# Designing an antibody Fv against a rubredoxin-like protein

The target is a bacterial rubredoxin-like domain-containing protein.

Target sequence: MDNKFRCKVCGYNYGDYVWGEDGKTPSFEICPCCGTTFGHEDVTIEGIQKKRRDWISGGGKWFVEKERPSNWTMEKQLNEAGIEI

Starting Fv, numbered sequentially along each chain: VH: QVQLVQSGAEVRKPGASVKVSCKASGDTFYLGLLSWVRQAPGQGLEWMGSIFLVDGVAAYAQKFQGRVTITADESTSTAYMELSSLRSEDTAIYYCARLPTGGRSKRSWGKGTLVTVSS VL: DIQMTQSPSTLSASIGDRVTITCRASEGINKYLAWYQQKPGKAPKLLIYKASTLESGAPSRFSGSGSGTDFTLTISSLQPDDFATYYCQQYKELSVTFGGGTKLEIK

Folding the sequences together gives this model.
Amino acid sequence: MDNKFRCKVCGYNYGDYVWGEDGKTPSFEICPCCGTTFGHEDVTIEGIQKKRRDWISGGGKWFVEKERPSNWTMEKQLNEAGIEI
Amino acid sequence: QVQLVQSGAEVRKPGASVKVSCKASGDTFYLGLLSWVRQAPGQGLEWMGSIFLVDGVAAYAQKFQGRVTITADESTSTAYMELSSLRSEDTAIYYCARLPTGGRSKRSWGKGTLVTVSS
Amino acid sequence: DIQMTQSPSTLSASIGDRVTITCRASEGINKYLAWYQQKPGKAPKLLIYKASTLESGAPSRFSGSGSGTDFTLTISSLQPDDFATYYCQQYKELSVTFGGGTKLEIK
Repeated sequence: MDNKFRCKVCGYNYGDYVWGEDGKTPSFEICPCCGTTFGHEDVTIEGIQKKRRDWISGGGKWFVEKERPSNWTMEKQLNEAGIEI
Repeated sequence: QVQLVQSGAEVRKPGASVKVSCKASGDTFYLGLLSWVRQAPGQGLEWMGSIFLVDGVAAYAQKFQGRVTITADESTSTAYMELSSLRSEDTAIYYCARLPTGGRSKRSWGKGTLVTVSS
Repeated sequence: DIQMTQSPSTLSASIGDRVTITCRASEGINKYLAWYQQKPGKAPKLLIYKASTLESGAPSRFSGSGSGTDFTLTISSLQPDDFATYYCQQYKELSVTFGGGTKLEIK
């Protein structure tokens, strides 16, 4: 349930299904945090890992900066999502 | 709240090509996928292809593979559909659209672009 | 590609009638089915998505049902404004497909 609302790359809680209710039908929407297009860059484990590495290397910059919470950190979000780096 | 504005009607001879544009405006930061759908006179709706705006990668219906090219200019939020080797059967209204998906995506259709192919 | 078979192709009905249109997918599409209304000279207008969720602004006399392969659009009491062609569309895959359409004619 909670995992179906989270971006597979950065762990951002999108607040709605990113890959549909069944986890198999992508929304093709864009994560405001890491800029991943759901159903495009996050189809395979390799694609997820590549996008994550690039995003982390770039300092975890937000794709839509105005959406970033004031107390946000990359490490806190990854931990909340259960993503190990 | 994405509005899709398409280019004007086109007339072509068989064998030519046509390129139709679709400019998105409004809340375009979240626009991940844009689709092209056509409708010949008196006929149903037919998906031609779609494009991911993040990197310009397109997917095409098998029927149009090799004749259709879908591109985008992210800086202007504009997508293009070019159909080559035109036949009279390609006479249709060509729509750009945001179609339903597995998420909460906002849906919208352009008004369509009439392309007429005649001798 | 997932084939969408829509029936009937033409339907005549009177104002106030209950109208039912069906759509069948060639393989399971869960609930990833949309219904559109289209009037002459206009782009299609989304009525229903996720098989049964009414689009904002669509009249409440429209309802959808089904999952898997068999889907139904119902108009509970036909109004003059409902005079149009209706299409179903699957979006289970990137490669979407439409039904052949149902032209609803008012007697």

All structures and binding effects described here are computed predictions, and none has been measured in a laboratory.

## VH T101->W

What happens when tryptophan replaces a small polar residue in CDR-H3?

Result: VH T101->W ranks about the same as the starting design, which remains the baseline, the best design so far. Threonine lies against target S27 and F28 and hydrogen-bonds to the S27 backbone. Tryptophan keeps the packing but not the bond. VH G102 also loses its backbone hydrogen bond with target P26, and VH R104 leaves target D16. The ring's larger surface may offset these losses.

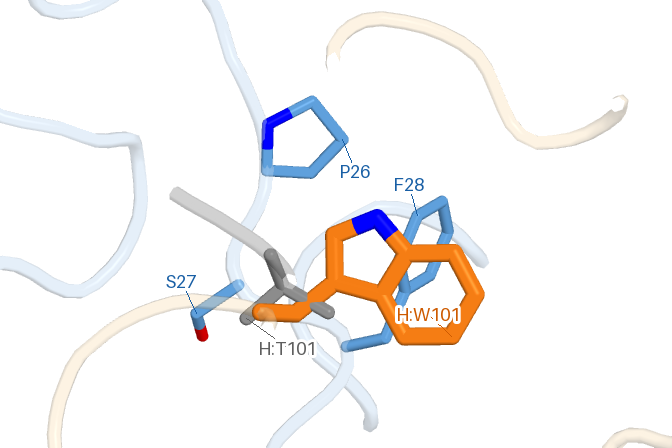
VH T101->W, with the old side chain in gray, the new one in orange and target P26, S27 and F28 in blue. In every panel, a dashed line is a polar contact in that particular model; the text follows the consensus of the predictions, so the two can differ.

## VH S105->H

How does histidine compare with serine farther along CDR-H3?

Result: Predicted affinity is essentially unchanged with VH S105->H, and the baseline stays. Serine rests against target E29 and hydrogen-bonds to it through its own backbone. Histidine only grazes E29, which suggests that the original contact contributes little.

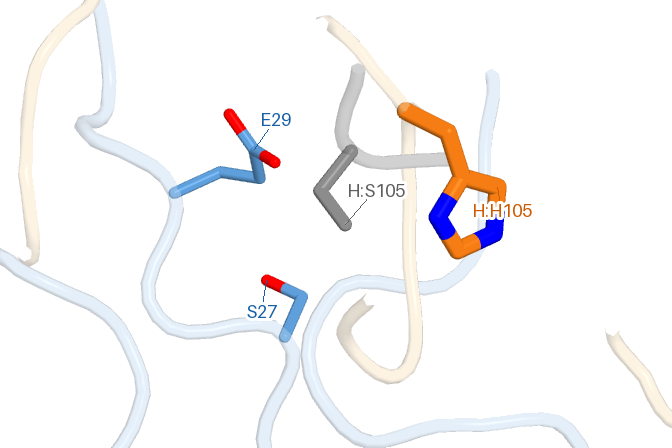
VH S105->H beside target S27 and E29.

## VH L33->A

What follows from shortening a CDR-H1 leucine to alanine?

Result: VH L33->A is predicted to impair binding and is not kept. Leucine packs against target F28, whereas alanine makes no lasting target contact, and the Fv shifts. VH V54 now meets target I30 and F63, and VH T101 hydrogen-bonds to target E29. However, VH Y30 loses its hydrogen bond to target E67, and VH D55 loses both its bond and its packing with target H40. Leucine's nonpolar contact with F28 probably helps seat the Fv.

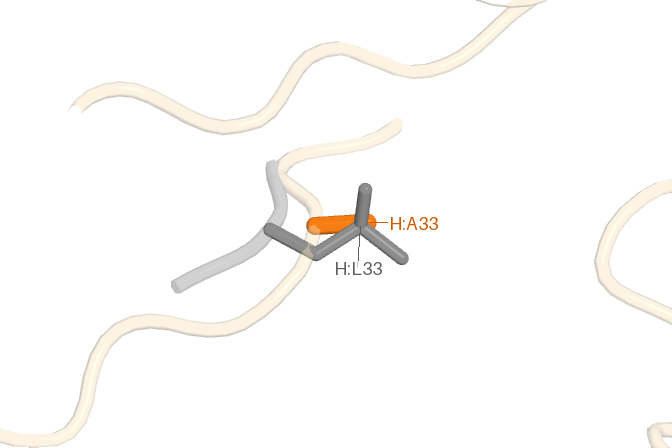
VH L33->A, with the old binder overlaid on the new pose and no target residue near enough to draw.

## VH S105->R

Does a positive charge at this CDR-H3 position make a difference?

Result: The VH S105->R mutant ranks level with the baseline, so serine stays. Arginine preserves both the packing against target E29 and the backbone hydrogen bond to it. Despite their opposite charges, the two form no salt bridge in the model, which may be why nothing is gained.

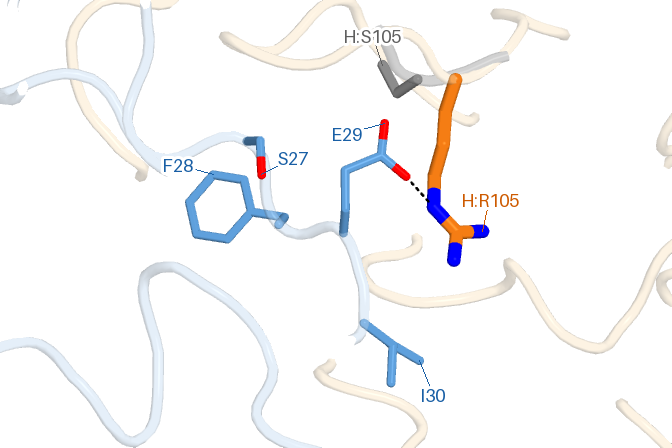
VH S105->R with target S27, F28, E29 and I30.

## VH V54->Y

How does the complex respond to tyrosine in place of a CDR-H2 valine?

Result: VH V54->Y is expected to reduce affinity, and valine is retained. Valine only brushes target T37, H40 and E41. Tyrosine reaches target F63, and VH S105 gains a hydrogen bond to target E29, but VH D55 now sits close to target E41. Repulsion between these two acidic residues could contribute, although the contacts alone do not settle the cause.

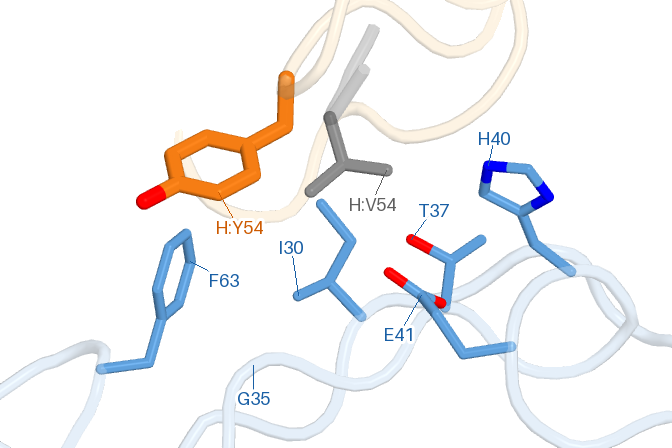
VH V54->Y among target I30, G35, T37, H40, E41 and F63.

## VH T101->F

What does phenylalanine do in place of the CDR-H3 threonine?

Result: VH T101->F has little predicted effect on binding and is not carried forward. Like tryptophan, it packs against target S27 and F28 without threonine's hydrogen bond, and the contacts of VH G102 with target P26 and VH R104 with target D16 disappear. VL Y32 also loses its hydrogen bond to target D22, while VH S105 gains one to target E29. Both rings seem to trade polar contacts for bulk about evenly.

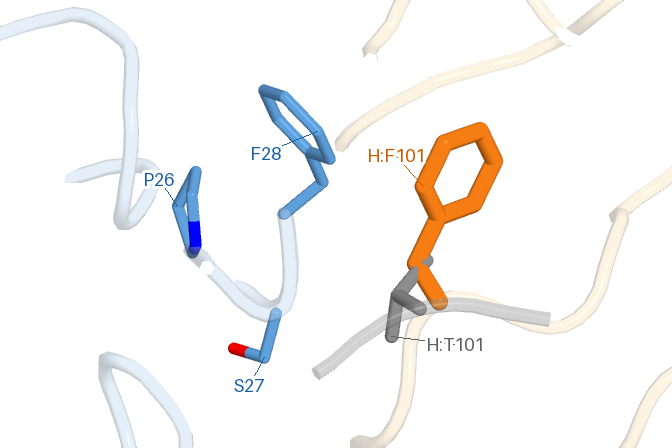
VH T101->F beside target P26, S27 and F28.

## VL K92->L

What is the effect of exchanging a CDR-L3 lysine for leucine?

Result: Predicted affinity is lower with VL K92->L, so lysine stays. Either residue makes only glancing contact with target T25, and the contacts do not explain the difference.

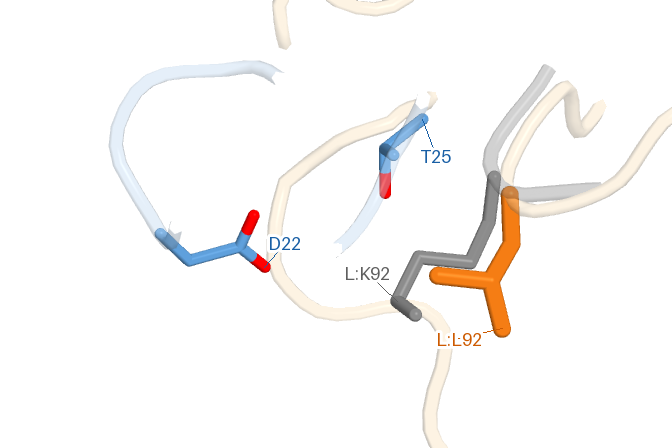
VL K92->L near target D22 and T25.

## VH L33->D

How does aspartate fare in place of the CDR-H1 leucine?

Result: VH L33->D is predicted to destabilize the complex severely and is discarded. The mutant cannot be placed on the target with confidence, so its contacts are unknown. A likely reason is that leucine's partner, the nonpolar ring of target F28, offers little to repay the cost of stripping water from a charged group.

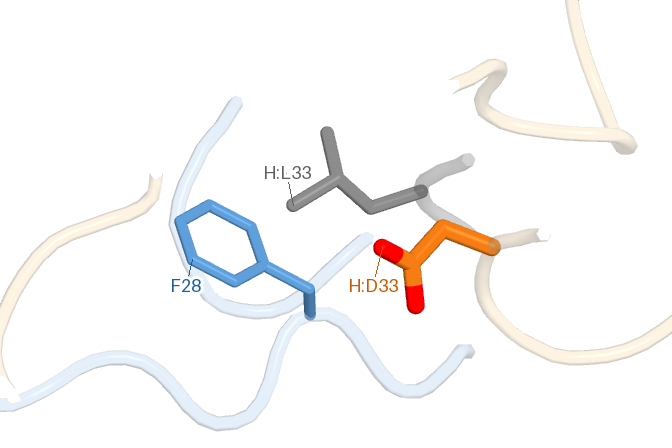
VH L33->D with target F28.

## VH L33->F

What if the same position stays nonpolar but becomes aromatic?

Result: VH L33->F ranks worse, leaving the baseline as it is. Phenylalanine still packs against target F28, and VL K92 gains a hydrogen bond to target T25, while VH D55 approaches the similarly charged target E41. Hydrophobicity alone seems insufficient here, and leucine's smaller, branched shape may fit better than a flat ring.

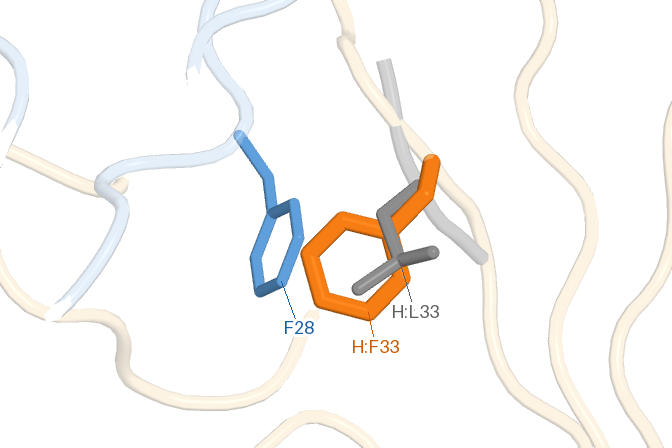
VH L33->F with target F28.

## VH F52->K

What happens when lysine replaces a CDR-H2 phenylalanine?

Result: VH F52->K is expected to reduce affinity sharply and is not adopted. Phenylalanine packs against target F28, T37 and H40. Lysine gives up F28, lies against target I30 and T37, and hydrogen-bonds to T37 and H40.

The Fv shifts, bringing VH V54 onto target F63 and giving VH T101 and S105 new hydrogen bonds to target E29. Meanwhile, VH Y30 loses its bond to target E67, and VH D55 lets go of target H40. The added polar contacts apparently cannot make up for the ring and the pose it supports.

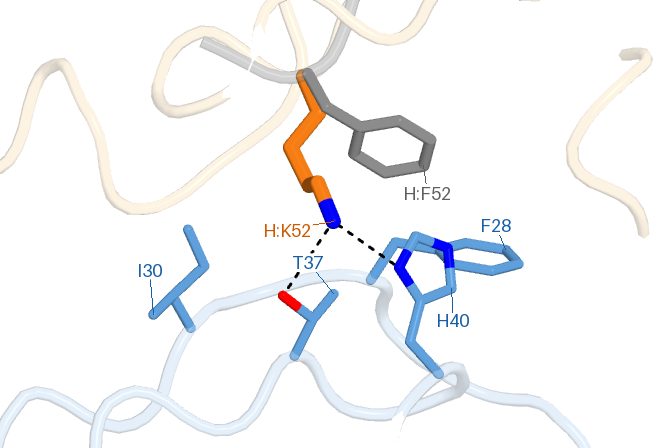
VH F52->K with target F28, I30, T37 and H40, the old binder overlaid on the new pose.

## VH R104->S

How does serine compare with a long, charged CDR-H3 side chain?

Result: VH R104->S leaves predicted affinity about where it is, and the baseline keeps arginine. Arginine packs against target D16, while serine hydrogen-bonds to it. The two ways of meeting this aspartate appear to be of similar value.

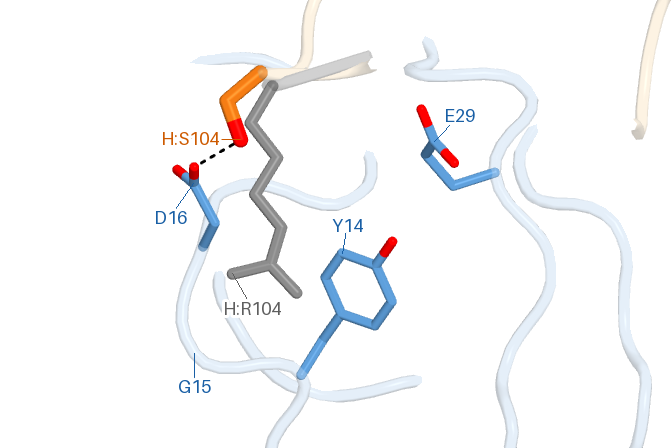
VH R104->S near target Y14, G15, D16 and E29.

## VH G103->T

What comes of giving a CDR-H3 glycine a side chain?

Result: VH G103->T ranks on a par with the baseline and is not kept. Glycine lightly contacts target Y17, S27 and E29. Threonine forms a hydrogen bond to target D16, but neighboring VH G102 loses its backbone bond with target P26. The gain and loss may cancel.

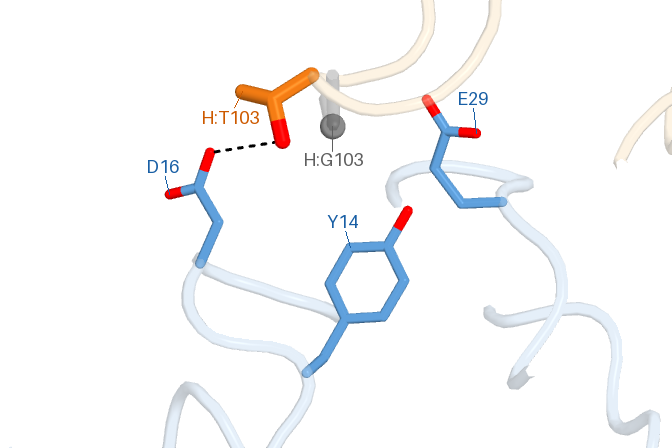
VH G103->T with target Y14, D16 and E29, the old binder overlaid on the new pose.

## VH P100->D

What is the effect of exchanging a CDR-H3 proline for aspartate?

Result: VH P100->D is predicted to improve binding and becomes the new baseline. Proline has no consistent target contact, whereas aspartate packs against target F28, although its charge lies near the negative target E29. VH R98 gains a salt bridge with E29, and the VH G103 backbone hydrogen-bonds to the same residue. VH G32 also forms a backbone-to-backbone hydrogen bond with target F28. In exchange, VH T101 loses its contacts with target S27 and F28.

Proline restricts backbone shape, so removing it may let the loop settle differently. The benefit could owe more to this rearrangement than to aspartate itself, but no other mutant here separates the two.

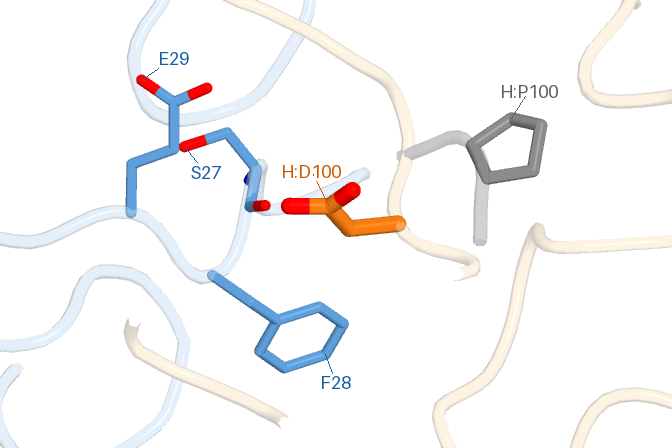
VH P100->D beside target S27, F28 and E29.

## VH L53->R

How does arginine fare in place of a CDR-H2 leucine?

Result: Predicted affinity is higher with VH L53->R, which joins VH P100->D in the baseline. Leucine makes no regular contact with the target, and arginine only skims target I30. Next door, however, VH V54 now packs against target I30 and F63. This comes with VH D55 nearing target E41 and VH R104 losing a hydrogen bond to target Y12. The benefit is probably indirect, perhaps arising from a better fit of valine against the nonpolar patch.

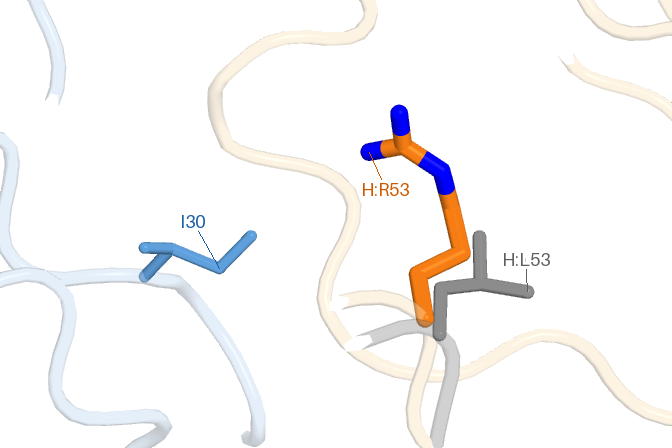
VH L53->R with target I30.

## VL N30->I

Does replacing a CDR-L1 asparagine with isoleucine make a difference?

Result: VL N30->I is predicted to be roughly neutral for binding, so the baseline stands. Asparagine's faint contact with target D22 disappears, and isoleucine finds no steady partner, while VL Y32 gains a hydrogen bond to target T25. VL position 30 appears peripheral.

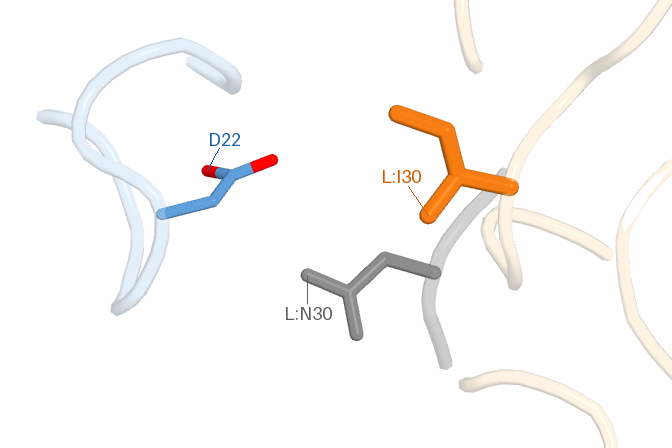
VL N30->I with target D22.

## VH L33->W

What does tryptophan do in place of the CDR-H1 leucine?

Result: VH L33->W ranks far worse than the baseline and is dropped. Leucine lies against target F28, but the mutant yields no reliable bound arrangement. Taken with the phenylalanine result, this suggests too little room for a large ring.

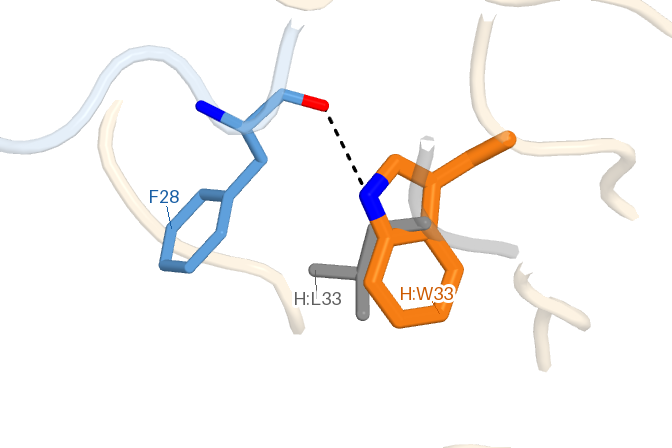
VH L33->W with target F28.

## The design with VH P100->D + VH L53->R

The best design overall carries VH P100->D + VH L53->R. It ranks far better than the start, and its interface is predicted with moderate confidence.

Final Fv: VH: QVQLVQSGAEVRKPGASVKVSCKASGDTFYLGLLSWVRQAPGQGLEWMGSIFRVDGVAAYAQKFQGRVTITADESTSTAYMELSSLRSEDTAIYYCARLDTGGRSKRSWGKGTLVTVSS VL: DIQMTQSPSTLSASIGDRVTITCRASEGINKYLAWYQQKPGKAPKLLIYKASTLESGAPSRFSGSGSGTDFTLTISSLQPDDFATYYCQQYKELSVTFGGGTKLEIK

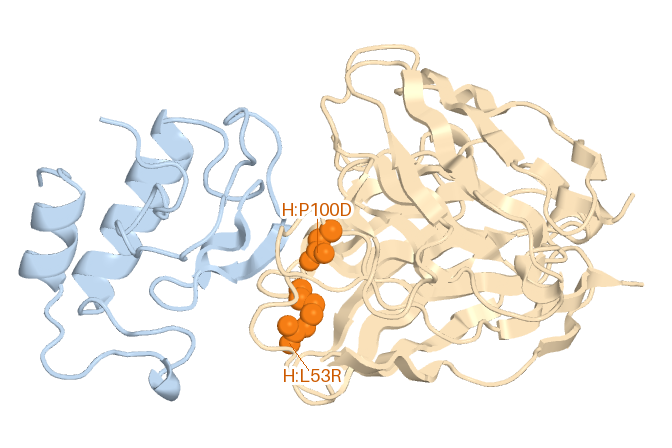
The whole final complex, with the target in pale blue, the binder in pale orange and the side chains that differ from the start as orange spheres.

## What this target wants from a binder

The predictions favor an interface centered on target F28, surrounded by VH L33, F52 and D100 and by VL L94. VH position 33 does best with leucine's medium-sized nonpolar side chain, and VH position 52 with phenylalanine, whose ring also spans target T37 and H40.

Around this core, the favored design pairs the backbones of VH Y30 and G32 with those of target I30 and F28, respectively. Aspartate in place of proline at VH position 100 comes with a salt bridge from VH R98 to target E29. Arginine at VH position 53 comes with the compact VH V54 resting on target I30 and F63. Farther out, VH D55 and V57 hold target H40, VH F29 meets target V64 and K66, VH R104 meets target Y14, and VL Y32 covers target D22 and T25.

The changes tried at VH positions 101, 103, 104 and 105 and VL position 30 offer no clear predicted gain. The predictions argue against tiny, acidic or aromatic residues at VH position 33, lysine at VH position 52, tyrosine at VH position 54 and leucine at VL position 92. Above all, they favor preserving the close nonpolar fit around target F28 over trading it for extra hydrogen bonds.